A tryptophan sits in a loop of this Rrf2 family protein from Oscillospiraceae, just ahead of a helix bearing a phenylalanine and two aspartates. That mix of rings and charges was the surface offered to a nanobody.

Target sequence: MFITRETDYALRILRALSDGKRRHLAQVCEQQLVPSSFAYKIIRKLERAGYLEVARGTGGGCTLTADLRTWTLFDLLDAMGEDFRVNACIDPAFECPWRNRYGACPTNSRLCEIQRTINAELQRHTIYQLLFDDSSDAR

Starting nanobody: QVQLVESGGGLVQVGGSLRLSCVVSGSTFGPLRVGWYRQAPGKRREMVADISGAGLTSYAGSVKGRFTISRDNAKKTSYLQMNNVKPEDTGVYYCRLGVLYGYWGQGTQVTVSS

Predicted structure:
């Protein structure tokens, strides 16, 4: 499953910070039921990708810097290091024994098309929609 | 339809400078890591520099101190400033958007002449 527990916890942290207020990580983790053993790793990934800033010291905490209304599930999965590739061979840097021996590979071409569709779908869903979806599925 | 378009390549003399640009369209930009890679004839594509969404930079040892990566999130653009270029810097330069699954540009040729 390429949406892992770490990504679920990241969403909870982003939800807690979504009002723009600075909050201590320990308080966020307690309120959002995020195990402390995961918290620092998740915060590092989110900070590197520009989702939040961490202020150290007694007056410190985490503050949201992400644009949740335009940043997408694709962006979050990439920041968390989730592997959503349908096959390793879609990476141009991957050495494929078949392509090395026989040249063009119709399977690779089809898998690349499938991956583009998956990527496009992941890019249609903003993080804000995931956290606060006002859309109805009652259709 | 994510598109990455590199520009700024060309002929440059040893010791000279060149600035490459990569313009991204059809995707978000700010949260995504941008990398510059290069490929010399007969060699594998290798990382040259990258910059995270928060602006943290990393460089290959062969270019550290000579190249500078930067980004302008408002323009969805990354730059690679190449100073004091060497013949070994000759190759096709590619930009990459994302970490595990990467969108790639078509590349821009840089040729360092003596």
């Amino acid at each position: 499953m390429f949406i892992t527990r770490e990504t679920d916890y990241a969403l909870r942290i982003l939800r807690a910070l979504s009002d723009g207020k600075r909050r201590h990580l320990a308080q966020v983790c307690e309120q959002q039921l995020v195990p402390s053993s995961f918290a620092y790793k998740i915060i590092r990934k989110l900070e590197r990708a520009g989702y939040l800033e961490v202020a150290r010291g007694t007056g410190g905490g985490c503050t949201l810097t992400a644009d949740l209304r335009t940043w997408t599930l694709f962006d979050l999965l990439d920041a968390m290091g989730e592997d959503f590739r349908v096959n390793a061979c879609i990476d141009p840097a991957f050495e494929c024994p078949w392509r090395n021996r026989y040249g063009a590979c119709p399977t690779n071409s089809r898998l690349c098309e499938i991956q583009r569709t998956i990527n496009a779908e992941l890019q249609r869903h903003t993080i804000y929609q995931l956290l606060f979806d006002d859309s109805s599925d009652a259709r | 339809q994510v598109q990455l378009v590199e520009s700024g390549g060309g002929l440059v003399q040893v010791g000279g400078s060149l600035r490459l640009s990569c313009v991204v369209s059809g995707s978000t930009f700010g949260p995504l890591r941008v990398g510059w890679y290069r490929q010399a004839p007969g060699k594998r594509r290798e990382m040259v520099a990258d910059i995270s969404g928060a602006g943290l930079t990393s460089y290959a040892g062969s270019v550290k101190g000579r190249f500078t990566i930067s980004r302008d999130n408002a323009k969805k653009t990354s730059y690679l400033q190449m100073n004091n270029v060497k013949p070994e810097d000759t190759g096709v330069y590619y930009c990459r958007l994302g970490v595990l699954y990467g969108y790639w540009g078509q590349g821009t040729q840089v040729t360092v002449s003596s």

All structures and binding outcomes here were computed predictions, not measurements. Residues are numbered sequentially along each chain, without an antibody scheme. Each step made its swaps in the template, the best nanobody so far.

## Step 1: P31->F + Y101->V

Against the target, the P31->F + Y101->V variant was predicted to perform far worse than the template. In CDR1, P31 had rested against the target's Y51, W71 and D75, while Y101 in CDR3 met target F84 and R85. Phenylalanine added bulk and valine removed a ring, but the variant could not be placed reliably, so neither could be singled out.

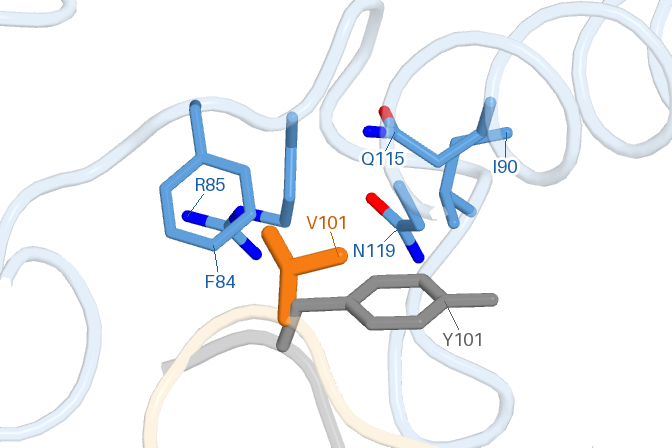
Y101->V near target F84 and R85, with the old side chain gray, the new one orange and target residues blue. In every panel, a dashed line is a polar contact in that particular model; the text counts only contacts that most of the models share.

## Step 2: L32->I + G53->S

The L32->I + G53->S variant's predicted engagement faded sharply, and the template stood. L32 had lain against F74, D75 and D78 on the target helix, and G53 in CDR2 had shared a backbone hydrogen bond with target R48. Branching near the backbone at 32, or any side chain at 53, may have disturbed a close fit.

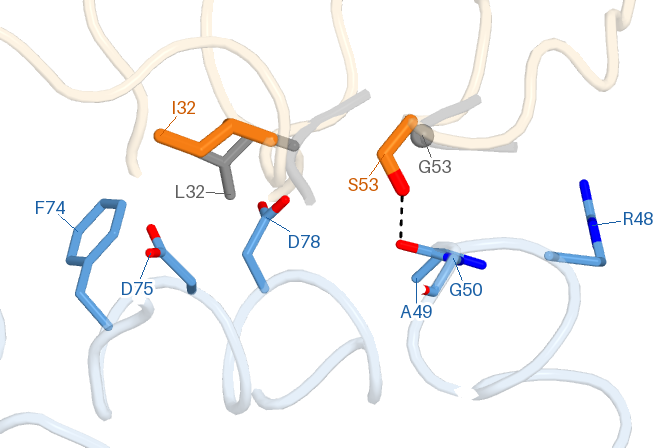
L32->I + G53->S beside target R48, F74, D75 and D78.

## Step 3: G30->T + P31->G

With G30->T + P31->G introduced, predicted affinity fell steeply. G30 had only grazed target A49 and W71. The swaps put a branched residue in that spot and removed the neighboring proline ring, perhaps reshaping CDR1, though no dependable complex emerged to show how. Both were dropped.

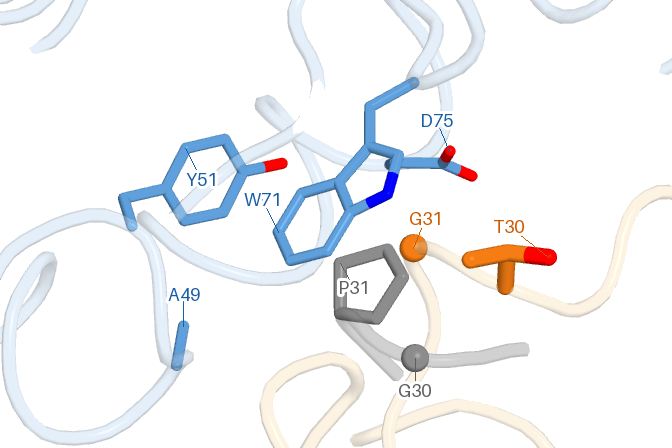
G30->T + P31->G near target A49, Y51, W71 and D75.

## Step 4: G98->R + Y103->I

The model indicated that G98->R + Y103->I greatly weakened the interface, leaving the template in place. In CDR3, G98 had skimmed target D78, while Y103 leaned on target F74 and hydrogen-bonded to N119. Arginine might have paired with the aspartate but possibly lacked room, and isoleucine had neither the tyrosine's ring nor its hydroxyl.

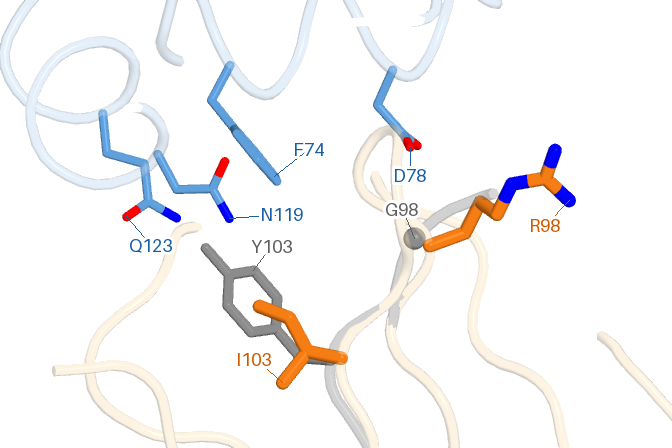
G98->R + Y103->I laid onto the earlier design's pose, with target F74, D78 and N119.

## Step 5: T28->G + Y103->I

The modelled interaction of the T28->G + Y103->I variant lost much of the template's strength. T28 in CDR1 had touched target T70 and hydrogen-bonded to D75, and glycine left no side chain for either role. A second setback involving isoleucine at 103 cast suspicion on it without isolating it. Neither swap was kept.

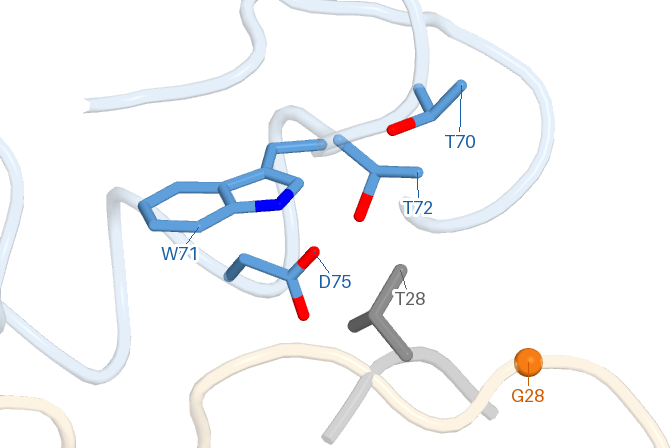
T28->G beside target T70, W71, T72 and D75.

## Step 6: L100->A + Y101->K + Y103->M

When L100->A + Y101->K + Y103->M was applied, predicted binding went far down, and the template stayed. These CDR3 residues had covered target G81, F84, R85, F74 and N119. Losing both rings while bringing a positive charge near R85 was plausibly too much, although the variant's position was too uncertain to tell.

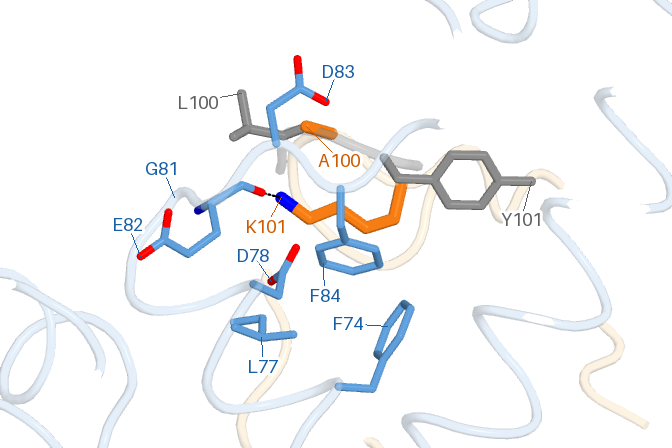
L100->A and Y101->K among target F74, D78, G81, D83 and F84.

## Step 7: S52->A + V99->Y

Against the target, the S52->A + V99->Y variant was predicted to perform better, and it became the template. In CDR2, alanine gave up serine's hydrogen bond to the backbone of target R48, keeping only a faint contact. Y99 preserved valine's backbone hydrogen bond to target D78 and reached G81, which the binder's L100 no longer touched. The larger ring may have covered that loop better, but the swaps were not tested apart.

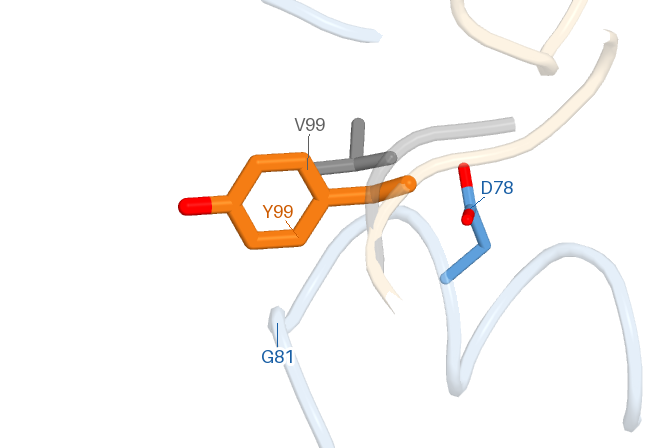
V99->Y next to target D78 and G81.

## Step 8: S27->W + L32->D

The S27->W + L32->D variant's predicted engagement dropped steeply, so it was set aside. S27 in CDR1 had been at the fringe, just brushing target Q123. Aspartate at 32 replaced a hydrophobic neighbor of target F74 with a negative charge beside D75 and D78. Repulsion was a likely cause, though the bulky tryptophan could have contributed.

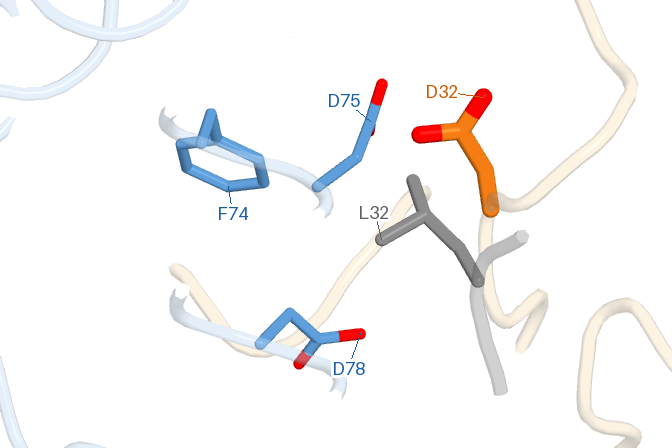
L32->D facing target F74, D75 and D78.

## Step 9: T28->N + G30->S + L100->Q

With T28->N + G30->S + L100->Q introduced, predicted affinity rose, and all three entered the template. N28 kept the hydrogen bond to target D75 and added another to the backbone of T70, while S30 settled against target W71.

L100 had touched target D83. Q100 lay along G81, E82 and D83, hydrogen-bonding to the G81 backbone and, through its own backbone, to D78. Neutral amides seemed to suit these acidic stretches with their available backbone groups, although the binder's R45 lost contact with target P92.

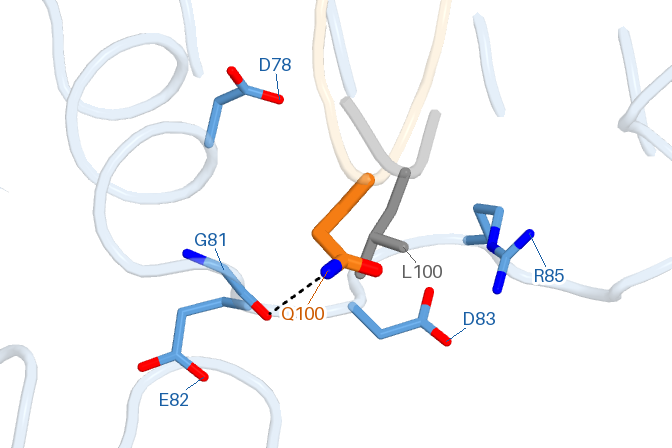
L100->Q along target D78, G81, E82 and D83.

## Step 10: N28->T + A52->S + Q100->L

The model indicated that N28->T + A52->S + Q100->L weakened the interface, and the template was retained. Serine recovered its hydrogen bond to the target's R48 backbone. Threonine, however, lost the bond to the T70 backbone, and leucine gave up the bonds to D78 and G81, touching only D83. This supported a role for the amides without ranking them.

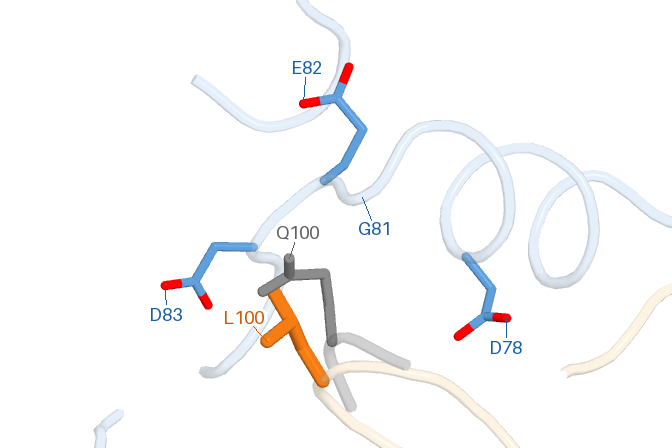
Q100->L beside target D78, G81, E82 and D83.

## Step 11: S30->L + G98->K

The modelled interaction of the S30->L + G98->K variant was far weaker than the template's, and it was discarded. S30 had sat against target W71, and G98 just within reach of D78. As with arginine earlier, a long cation at 98 brought no evident reward from the nearby acid. Crowding at either position was possible.

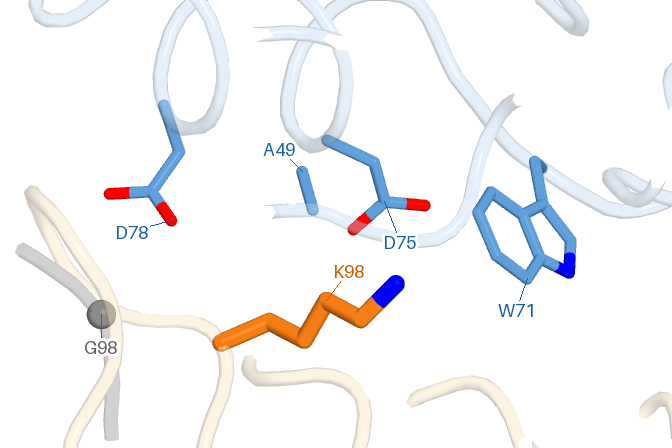
G98->K with target A49, W71, D75 and D78.

## Step 12: P31->G + A52->S + Y99->P

When P31->G + A52->S + Y99->P was applied, predicted binding stayed about flat, and the template was unchanged. G31 only skimmed the target's Y51, W71 and D75, while S52 regained its bond to the R48 backbone. P99, lacking a backbone NH, lost the hydrogen bond to target D78 but lay against D78 and F84.

Elsewhere, the binder's R33 backbone bonded to D78 and its S27 to target Q123. Its N28 lost the T70 bond, and its R96 lost a salt bridge to target D91. Gains and losses apparently balanced, and glycine at 31 alone seemed unlikely to explain step 3.

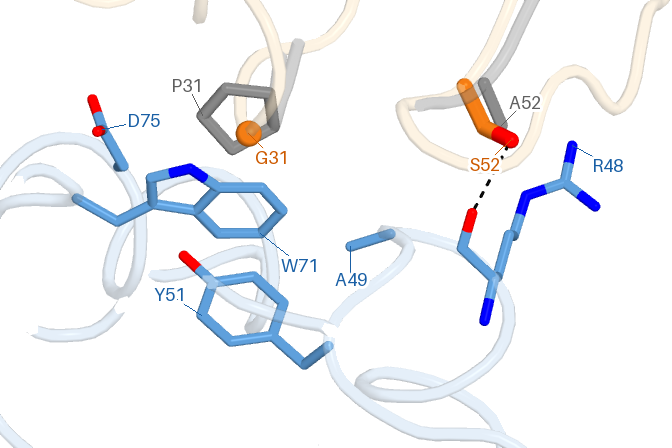
P31->G and A52->S near target R48, Y51, W71 and D75.

## Step 13: G98->A + Y101->V

Against the target, the G98->A + Y101->V variant was predicted to outperform the template, and replaced it. Alanine's methyl group met target F74, a contact glycine had not made. Y101 had spread over target F74, F84, R85, I90, Q115 and N119, whereas valine kept to F84, R85 and Q115. A snugger shared fit around F74 may have outweighed the lost coverage. Valine's acceptability here also shifted suspicion for step 1 toward P31->F, though the templates differed.

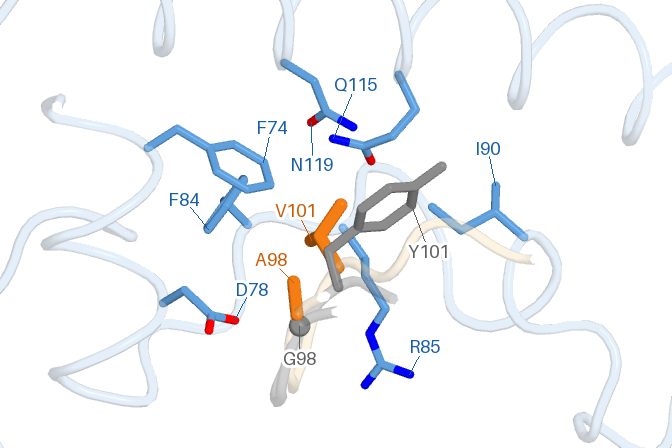
G98->A + Y101->V around target F74, F84, R85 and Q115.

## Step 14: N28->Y + A54->D

The N28->Y + A54->D variant's predicted engagement faded severely, and the template held. N28 had linked target T70 and D75 by hydrogen bonds that a much longer tyrosine would probably struggle to reproduce. A54 in CDR2 had nestled against target R48, bonded backbone to backbone. Aspartate offered a complementary charge, but any benefit went unseen in this pairing.

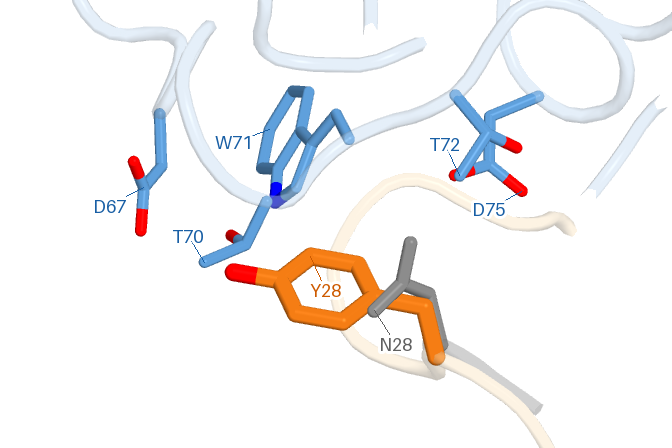
N28->Y laid onto the earlier design's pose, near target T70, W71 and D75.

## Step 15: P31->R + A52->P

With P31->R + A52->P introduced, predicted affinity plunged, and neither was adopted. Arginine may have been too large for the place beside target Y51 and W71, which had accepted proline and glycine. Proline at 52, where alanine had touched target R48, could instead have distorted the CDR2 backbone.

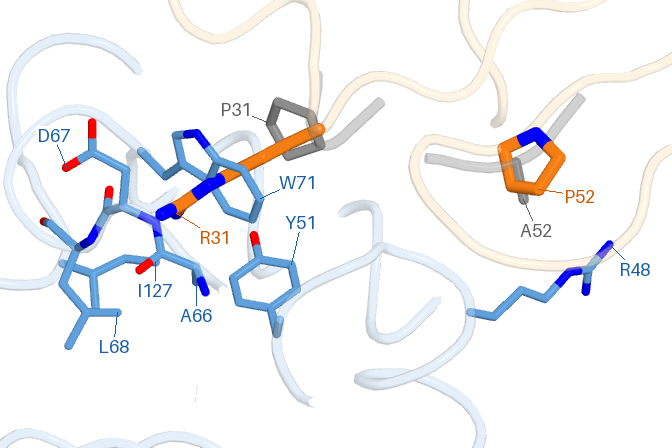
P31->R + A52->P laid onto the earlier design's pose, near target R48, Y51 and W71.

## Step 16: A52->F + A54->T + Y103->S

The model indicated that A52->F + A54->T + Y103->S weakened the interface drastically, so the template stood. Both alanines had lain against target R48, where larger residues might not fit. Serine at 103 was probably too short to replace the tyrosine's contact with target F74 and its hydrogen bonds to N119 and Q123. No trustworthy complex was available to apportion the loss.

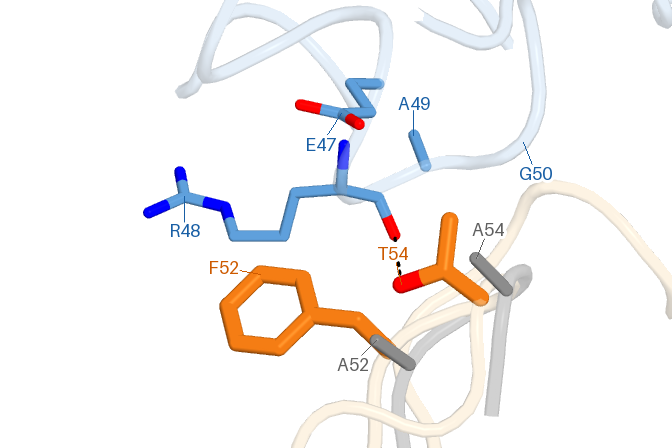
A52->F and A54->T beside target E47, R48, A49 and G50.

## The final design and the target's preferences

The best design came from step 13 and carried T28->N + G30->S + S52->A + G98->A + V99->Y + L100->Q + Y101->V. Its interface was modelled with confidence, and its predicted binding was far better than the starting nanobody's.

Final nanobody: QVQLVESGGGLVQVGGSLRLSCVVSGSNFSPLRVGWYRQAPGKRREMVADIAGAGLTSYAGSVKGRFTISRDNAKKTSYLQMNNVKPEDTGVYYCRLAYQVGYWGQGTQVTVSS

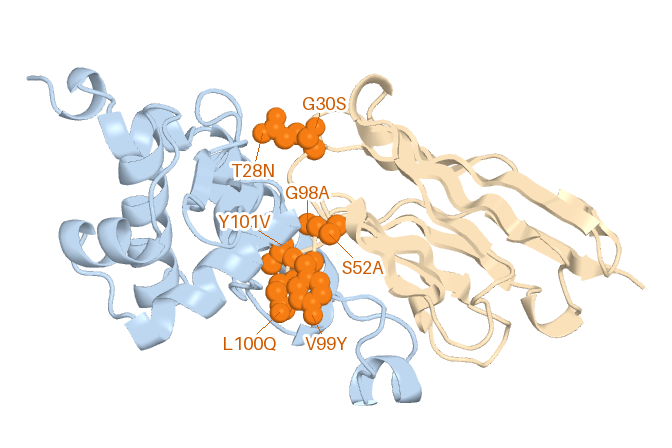
The final complex, with the target pale blue, the binder pale orange and side chains differing from the start as orange spheres.

Because swaps came in groups, preferences at single positions remained inferences. The predictions favored neutral amides at binder positions 28 and 100, one addressing target T70 and D75, the other the G81 to D83 loop. Around target F74 they favored leucine at 32, alanine at 98 and tyrosine at 103, with valine sufficient at 101 against F84 and R85. Tyrosine at 99 supplied a backbone bond to target D78, and the framework's R44 kept its salt bridge to target E95.

Small residues were favored at binder positions 30 and 31 against target W71, and at 52 to 54 along target R48. The predictions argued against bulk in those places, long cations at 98, an acid at 32 and loss of the tyrosine at 103.